Researcher: The target is a sugar diacid recognition domain-containing protein from Gammaproteobacteria.

Target sequence: MSVYLLDEKLAQKIVERTMDIINCNINIMDAKGRIIASGDLNRVGEIHDGALLALSQGRTVDIDKAVIHSLHGVRPGINLPLKLDGKIIGVIGLTGDPTSLKEFGKLVCMTAEMMLE

Starting nanobody, numbered sequentially: QVQLVESGGGLVQAGGSLRLSCAASGSISSIVIMGWYRQAPGKQREVVATSNDIGIIYYADSVKGRFTISRDNDKNTVDLQMNNLKPEDTADYYCRAVTVGRDSRVRYYWGQGTQVTVSS

This is the structural model for those sequences.
Amino acid sequence: MSVYLLDEKLAQKIVERTMDIINCNINIMDAKGRIIASGDLNRVGEIHDGALLALSQGRTVDIDKAVIHSLHGVRPGINLPLKLDGKIIGVIGLTGDPTSLKEFGKLVCMTAEMMLE
Amino acid sequence: QVQLVESGGGLVQAGGSLRLSCAASGSISSIVIMGWYRQAPGKQREVVATSNDIGIIYYADSVKGRFTISRDNDKNTVDLQMNNLKPEDTADYYCRAVTVGRDSRVRYYWGQGTQVTVSS
């Protein structure tokens, strides 16, 4: 049986490679919404509301500046489901203005998904 | 327009148990995440446990194995069963709901909190 798991080592490699290309922090969350890799290592282990929302909704969720005062451990950004074989296995999050990140986030997400294959 | 009402706090001896309950009312169809947070005196508010609408559950490491979150999507309630309580669990406990509206806007709602005190 081939069971894919998004492990911390692979996730951190994805973060490092994507951050070489873009100037924003990247987080990768597992299928339970926990940060397993980040450009800010102090955040690893935290539950991420944006990830929980993206997992629940099955789509990209934007967190803008107006709502961050009410959020635990969330900065403005965009959170995109990571898919393997049509199944959501985790979430990639990009920190920054969601409007500026929208199209770039899609490309970064596709790049991350290719690295998982 | 979501209101949250907590109940079940109180004073308990170390090793004892309490069950917290949180009922949501108002515009409840958009609730995605419900959960429990706590804040001890002089400390930052921290997540204890959350449950989303598709059954993803999170527990803080400090409570795993001792606390159990349960969510009833039909009643829009979330309960926290707290077993084997320790003095370190003393805090104000807050229920939180996270909604995503039809306008795609994320909104956060908090209850007023319920005090849990665990004595030695």

Modeller: Every structure and binding outcome here is computed rather than measured.

Researcher: What does the first step, V100L in CDR3, do?

Modeller: It is predicted to boost binding greatly. Valine only grazes the target's Leu53, Gln57 and Arg59, whereas leucine settles against Gln57, Arg59 and Val61, probably thanks to its longer reach. The binder's Val32 also meets target Gln57, and its Asn52 hydrogen-bonds to target Leu52's backbone. The mutation is kept.

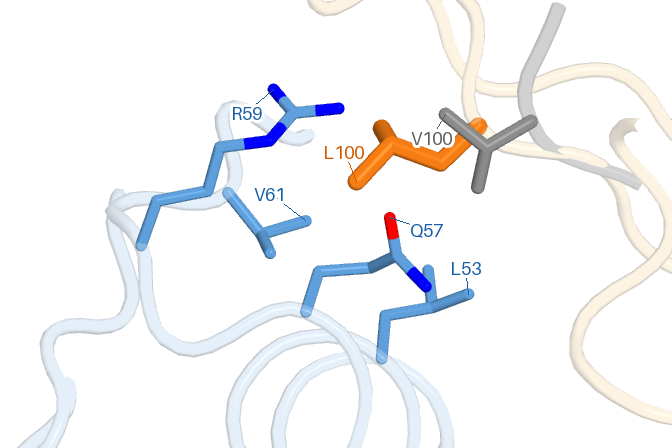
V100L near target Leu53, Gln57, Arg59 and Val61, with the old side chain gray, the new orange and target residues blue. Each close-up shows one of several predicted models, with close polar atoms joined by dashes; a bond that most other predictions lack is treated as absent in the text.

Researcher: And adding I31F, in CDR1?

Modeller: The modelled interface improves, so this is carried forward too. Neither side chain touches the target consistently. The binder's Leu100 gains a backbone hydrogen bond to target Arg59, so the benefit may be indirect.

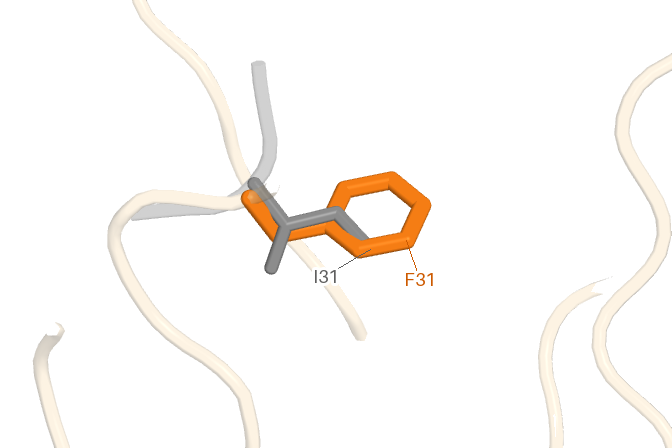
I31F, with no target residue close enough to draw.

Researcher: What about I56D, in CDR2?

Modeller: Predicted binding diminishes sharply. Isoleucine lies against the target's Lys32 and Leu52; aspartate retains only Lys32, without a salt bridge. The binder's Ile54 also leaves target Ser56, though its Val32 arrives there. Covering that leucine seems to require a nonpolar group.

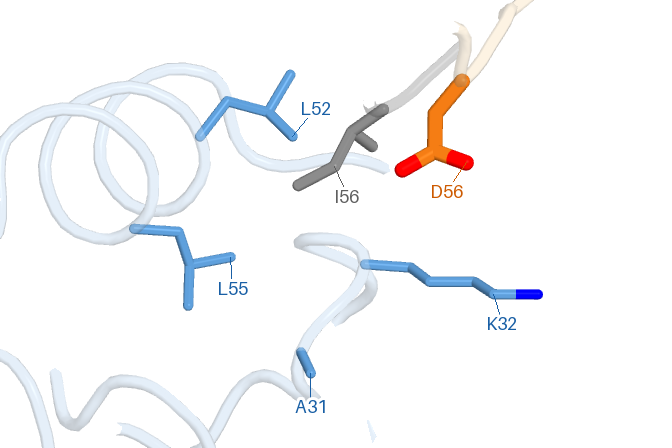
I56D near target Lys32, Leu52 and Leu55.

Researcher: How does Y108H, in CDR3, fare?

Modeller: The modelled interface deteriorates. Histidine preserves tyrosine's contacts with the target's Val67 and Ser70, even adding a hydrogen bond to Ser70. Perhaps the smaller, more polar ring covers this helical patch less well.

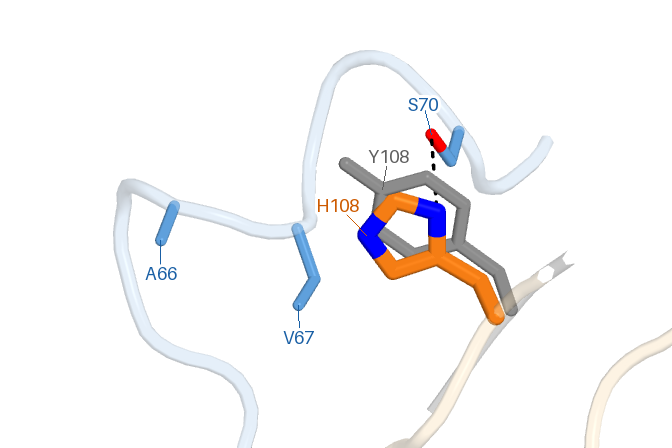
Y108H near target Ala66, Val67 and Ser70.

Researcher: And D53T, in CDR2?

Modeller: It is predicted to diminish binding greatly. Threonine hydrogen-bonds to the target's Ser56, just as aspartate does, so the contacts don't explain the loss. The carboxylate's charge or geometry may matter.

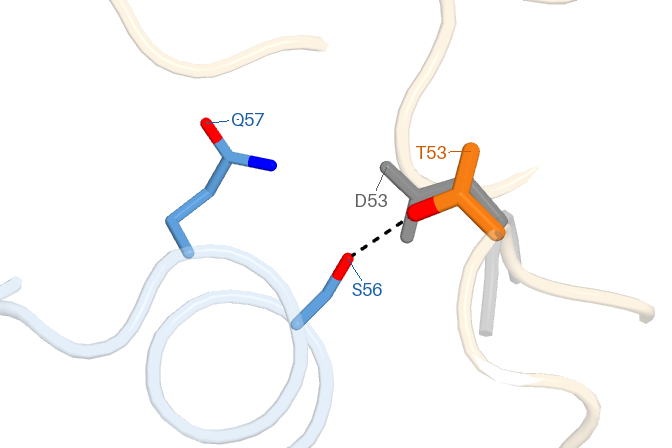
D53T near target Ser56 and Gln57.

Researcher: What about D53H at the same position?

Modeller: The modelled interface deteriorates badly. Histidine rests against target Ser56 without the hydrogen bond, suggesting that a ring is a poor stand-in for a compact, charged acceptor.

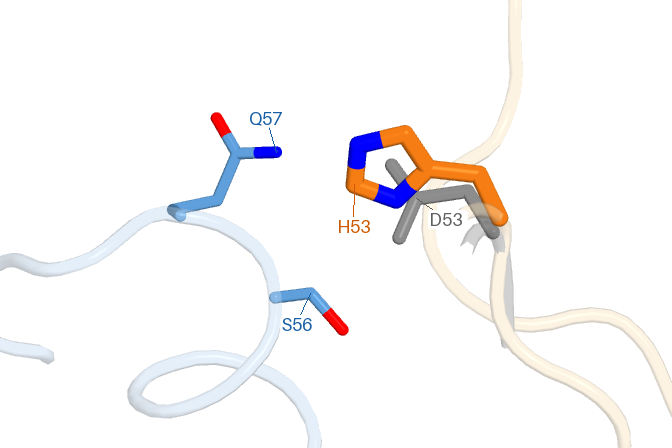
D53H near target Ser56 and Gln57.

Researcher: What happens with S104K, in CDR3?

Modeller: Expected binding diminishes steeply. Serine hydrogen-bonds to the backbone of target Thr60, and its own backbone pairs with that of target Asp62, on a strand. Lysine loses both bonds and merely touches Asp62. An opposite charge apparently cannot replace that close fit.

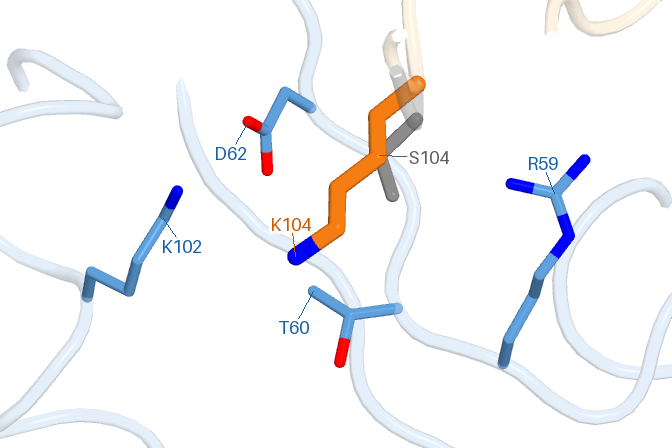
S104K near target Arg59, Thr60 and Asp62.

Researcher: And V98M, also in CDR3?

Modeller: The modelled interface deteriorates greatly. Methionine keeps valine's contacts with target Leu53 and Leu71 and takes over target Asp49 from the binder's Ile33, while the binder's Tyr108 gains a hydrogen bond to target Ser70. The contacts offer no clear cause, though a long, flexible chain may be costly to hold here.

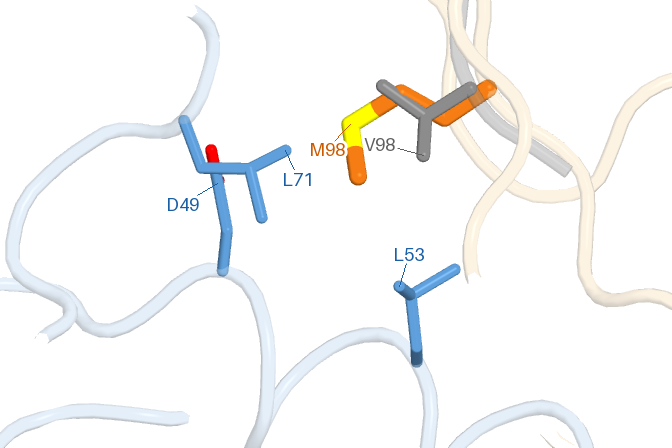
V98M near target Asp49, Leu53 and Leu71.

Researcher: Back in CDR2, what does D53S do?

Modeller: It is predicted to diminish binding substantially. Serine only brushes the target's Ser56 and Gln57, and the hydrogen bond disappears. With threonine and histidine, this points to a specific need for the carboxylate.

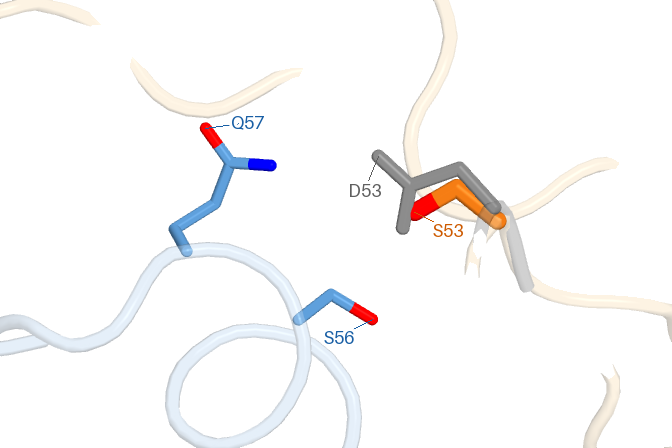
D53S near target Ser56 and Gln57.

Researcher: How about I33E, in CDR1?

Modeller: The modelled interface deteriorates severely. Isoleucine sits against the target's Asp49, Leu52 and Leu53, while glutamate scarcely reaches Leu53. Other contacts shift, with the binder's Asp53 switching from target Ser56 to Gln57. An acid probably suits neither the leucines nor the like-charged Asp49.

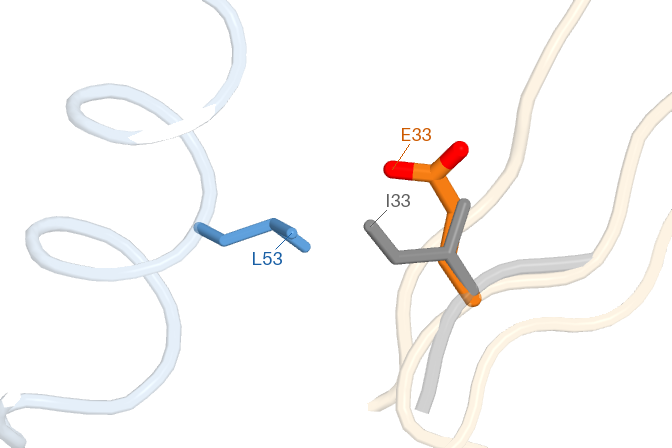
I33E near target Leu53, with the old binder laid onto the new pose.

Researcher: And L100E, in CDR3?

Modeller: Predicted binding diminishes greatly. Glutamate forms a salt bridge with target Arg59 but gives up leucine's packing against Gln57, Arg59 and Val61. Backbone hydrogen bonds to Arg59 vanish, as does the bond from binder Ser104 to target Thr60. The charge pair seems poor compensation.

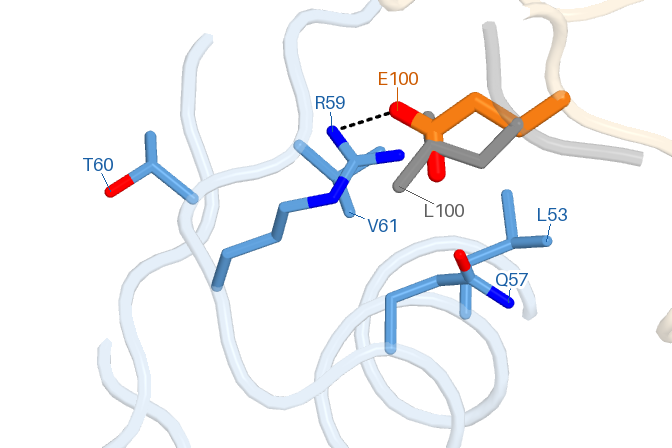
L100E near target Gln57, Arg59, Thr60 and Val61.

Researcher: What does Y108F do?

Modeller: The modelled interface deteriorates. Phenylalanine still contacts target Val67 and Ser70, so no lost contact accounts for it. Given the histidine result, both tyrosine's large ring and its hydroxyl may contribute.

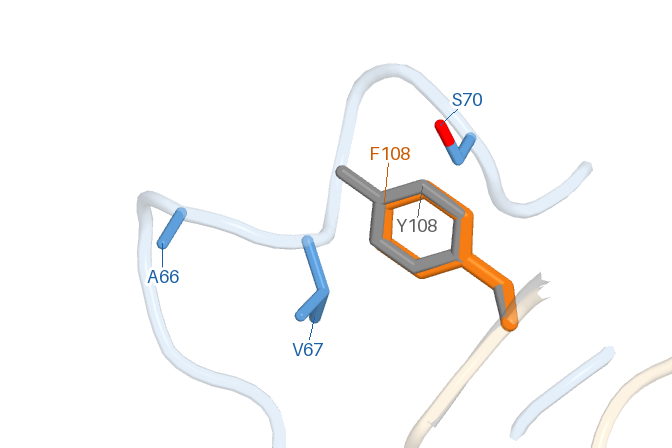
Y108F near target Ala66, Val67 and Ser70.

Researcher: And V98L?

Modeller: It is predicted to boost binding, and joins V100L and I31F in the best design so far. Leucine keeps target Leu53 and Leu71 and takes over Asp49 from the binder's Ile33, while the binder's Asp53 gains a hydrogen bond to target Gln57. Methionine touches the same residues, so leucine's branched shape is the likelier advantage.

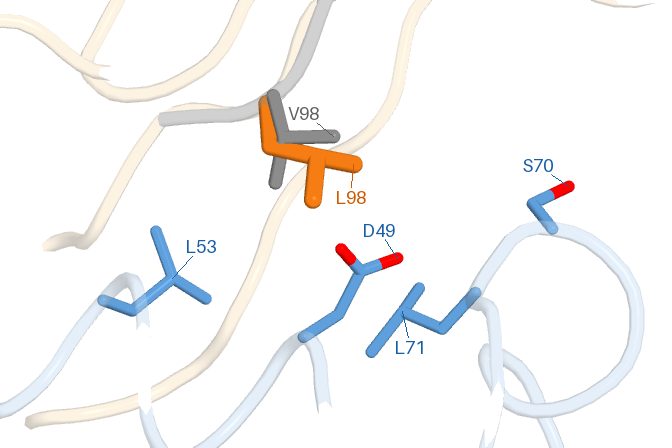
V98L near target Asp49, Leu53 and Leu71.

Researcher: What happens with I33R?

Modeller: The modelled interface deteriorates sharply. Arginine makes a salt bridge with target Asp49 but abandons Leu52 and Leu53. The binder's Val47, Asn52 and Ile56 also lose their links to target His72, Leu52 and Leu55, respectively. Either charge seems ill-suited to this hydrophobic helix face.

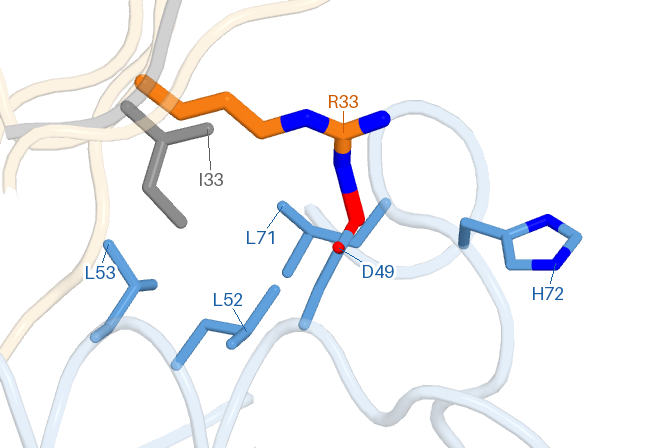
I33R near target Asp49, Leu52 and Leu53.

Researcher: And Y58H, in CDR2?

Modeller: Predicted binding is about level, and tyrosine stays. Both rings contact target Ile47; histidine also touches Lys32 and Leu52 and hydrogen-bonds to Lys32's backbone. Those additions may simply offset its smaller surface.

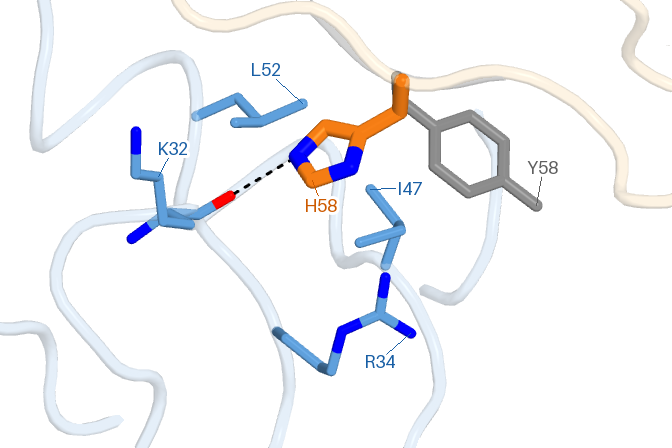
Y58H near target Lys32, Ile47 and Leu52.

Researcher: How does L100I compare?

Modeller: It is predicted to diminish binding. Isoleucine still meets target Gln57, Arg59 and Val61, but the backbone hydrogen bond to Arg59 goes. Branching next to the backbone, as in the original valine, may hinder the loop's fit.

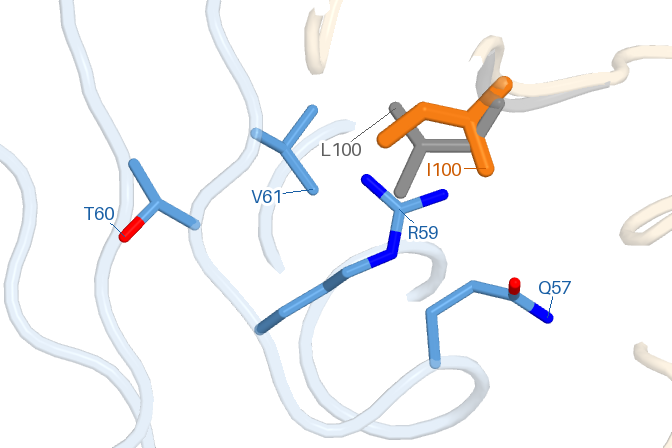
L100I near target Gln57, Arg59 and Val61.

Researcher: And L100E again, now with Leu98 present?

Modeller: The modelled interface again deteriorates greatly. This time the predicted placement is too uncertain for glutamate's contacts to be read. Losing leucine's packing around target Arg59 and Val61 is a plausible cause.

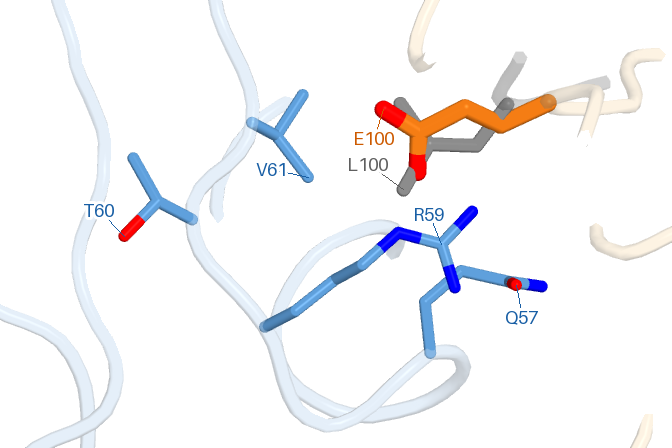
L100E near target Gln57, Arg59, Thr60 and Val61.

Researcher: What about R105G, in CDR3?

Modeller: The modelled interface holds roughly steady, and arginine is retained. Its salt bridge with target Asp64 disappears, leaving glycine faintly touching target Asp62, which the binder's Ser104 now leans against. That bridge seems to add little, perhaps because water competes for it.

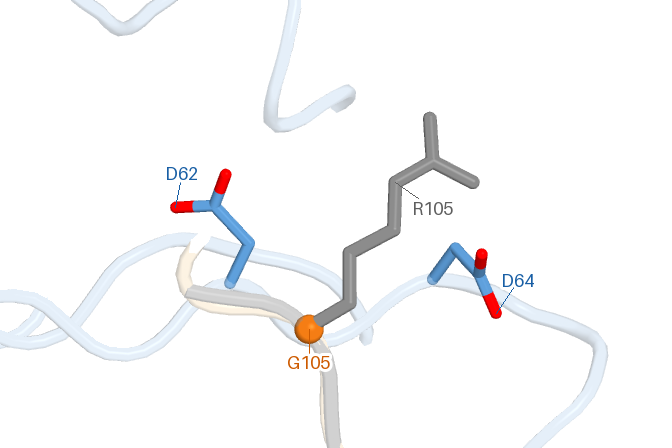
R105G near target Asp62 and Asp64.

Researcher: And S104Y?

Modeller: Predicted binding diminishes. Tyrosine lies against target Arg59 and preserves the backbone pairing with Asp62, but loses serine's bond to Thr60. Keeping the pairing may be why it costs less than lysine.

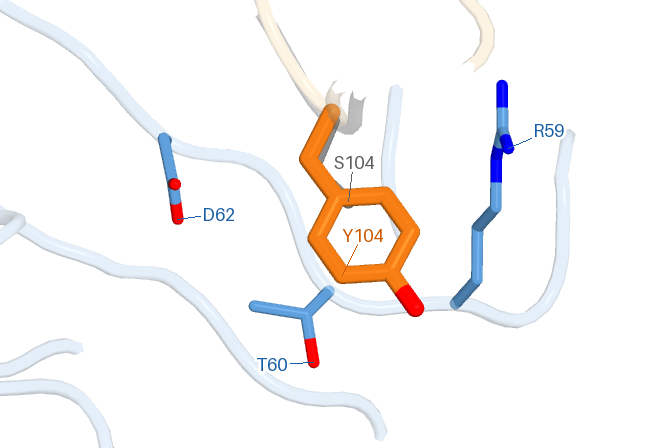
S104Y near target Arg59, Thr60 and Asp62.

Researcher: Which design is best overall?

Modeller: The one carrying I31F, V98L and V100L. Its interface is confidently modelled, and it is predicted to bind far better than the starting nanobody.

Final sequence: QVQLVESGGGLVQAGGSLRLSCAASGSISSFVIMGWYRQAPGKQREVVATSNDIGIIYYADSVKGRFTISRDNDKNTVDLQMNNLKPEDTADYYCRALTLGRDSRVRYYWGQGTQVTVSS

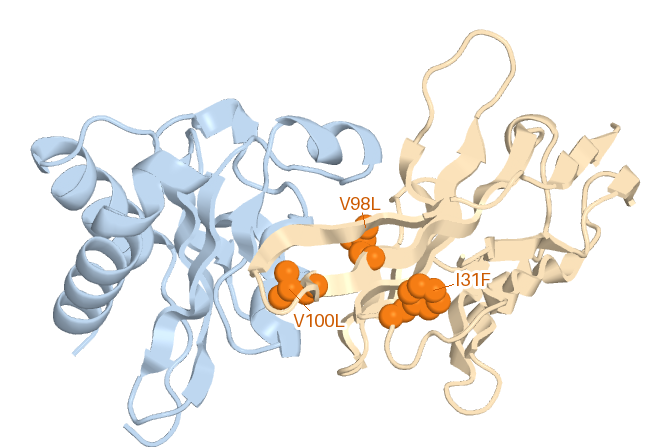
The final complex, with the target pale blue, the binder pale orange and side chains that differ from the start as orange spheres.

Researcher: What does this target want from a binder?

Modeller: The predictions favor well-shaped hydrophobic side chains at the core: binder Ile33 and Ile56 over the target helix bearing Leu52 and Leu53, Leu98 against target Leu53 and Leu71, and Leu100 against target Gln57, Arg59 and Val61.

Around that core, they favor binder Asp53 bonding to target Ser56 and Gln57, a small Ser104 bonding to the target backbone at Thr60 and Asp62, and Tyr108 beside target Val67 and Ser70. Phe31 appears to help indirectly, while binder positions 58 and 105 tolerate the substitutions tried.

They argue against charges at binder positions 33, 56 and 100, even where a salt bridge forms, and against bulk at 104. Close substitutes also call for caution: methionine at 98, isoleucine at 100 and phenylalanine at 108 all keep the side chain's neighbors yet diminish predicted binding.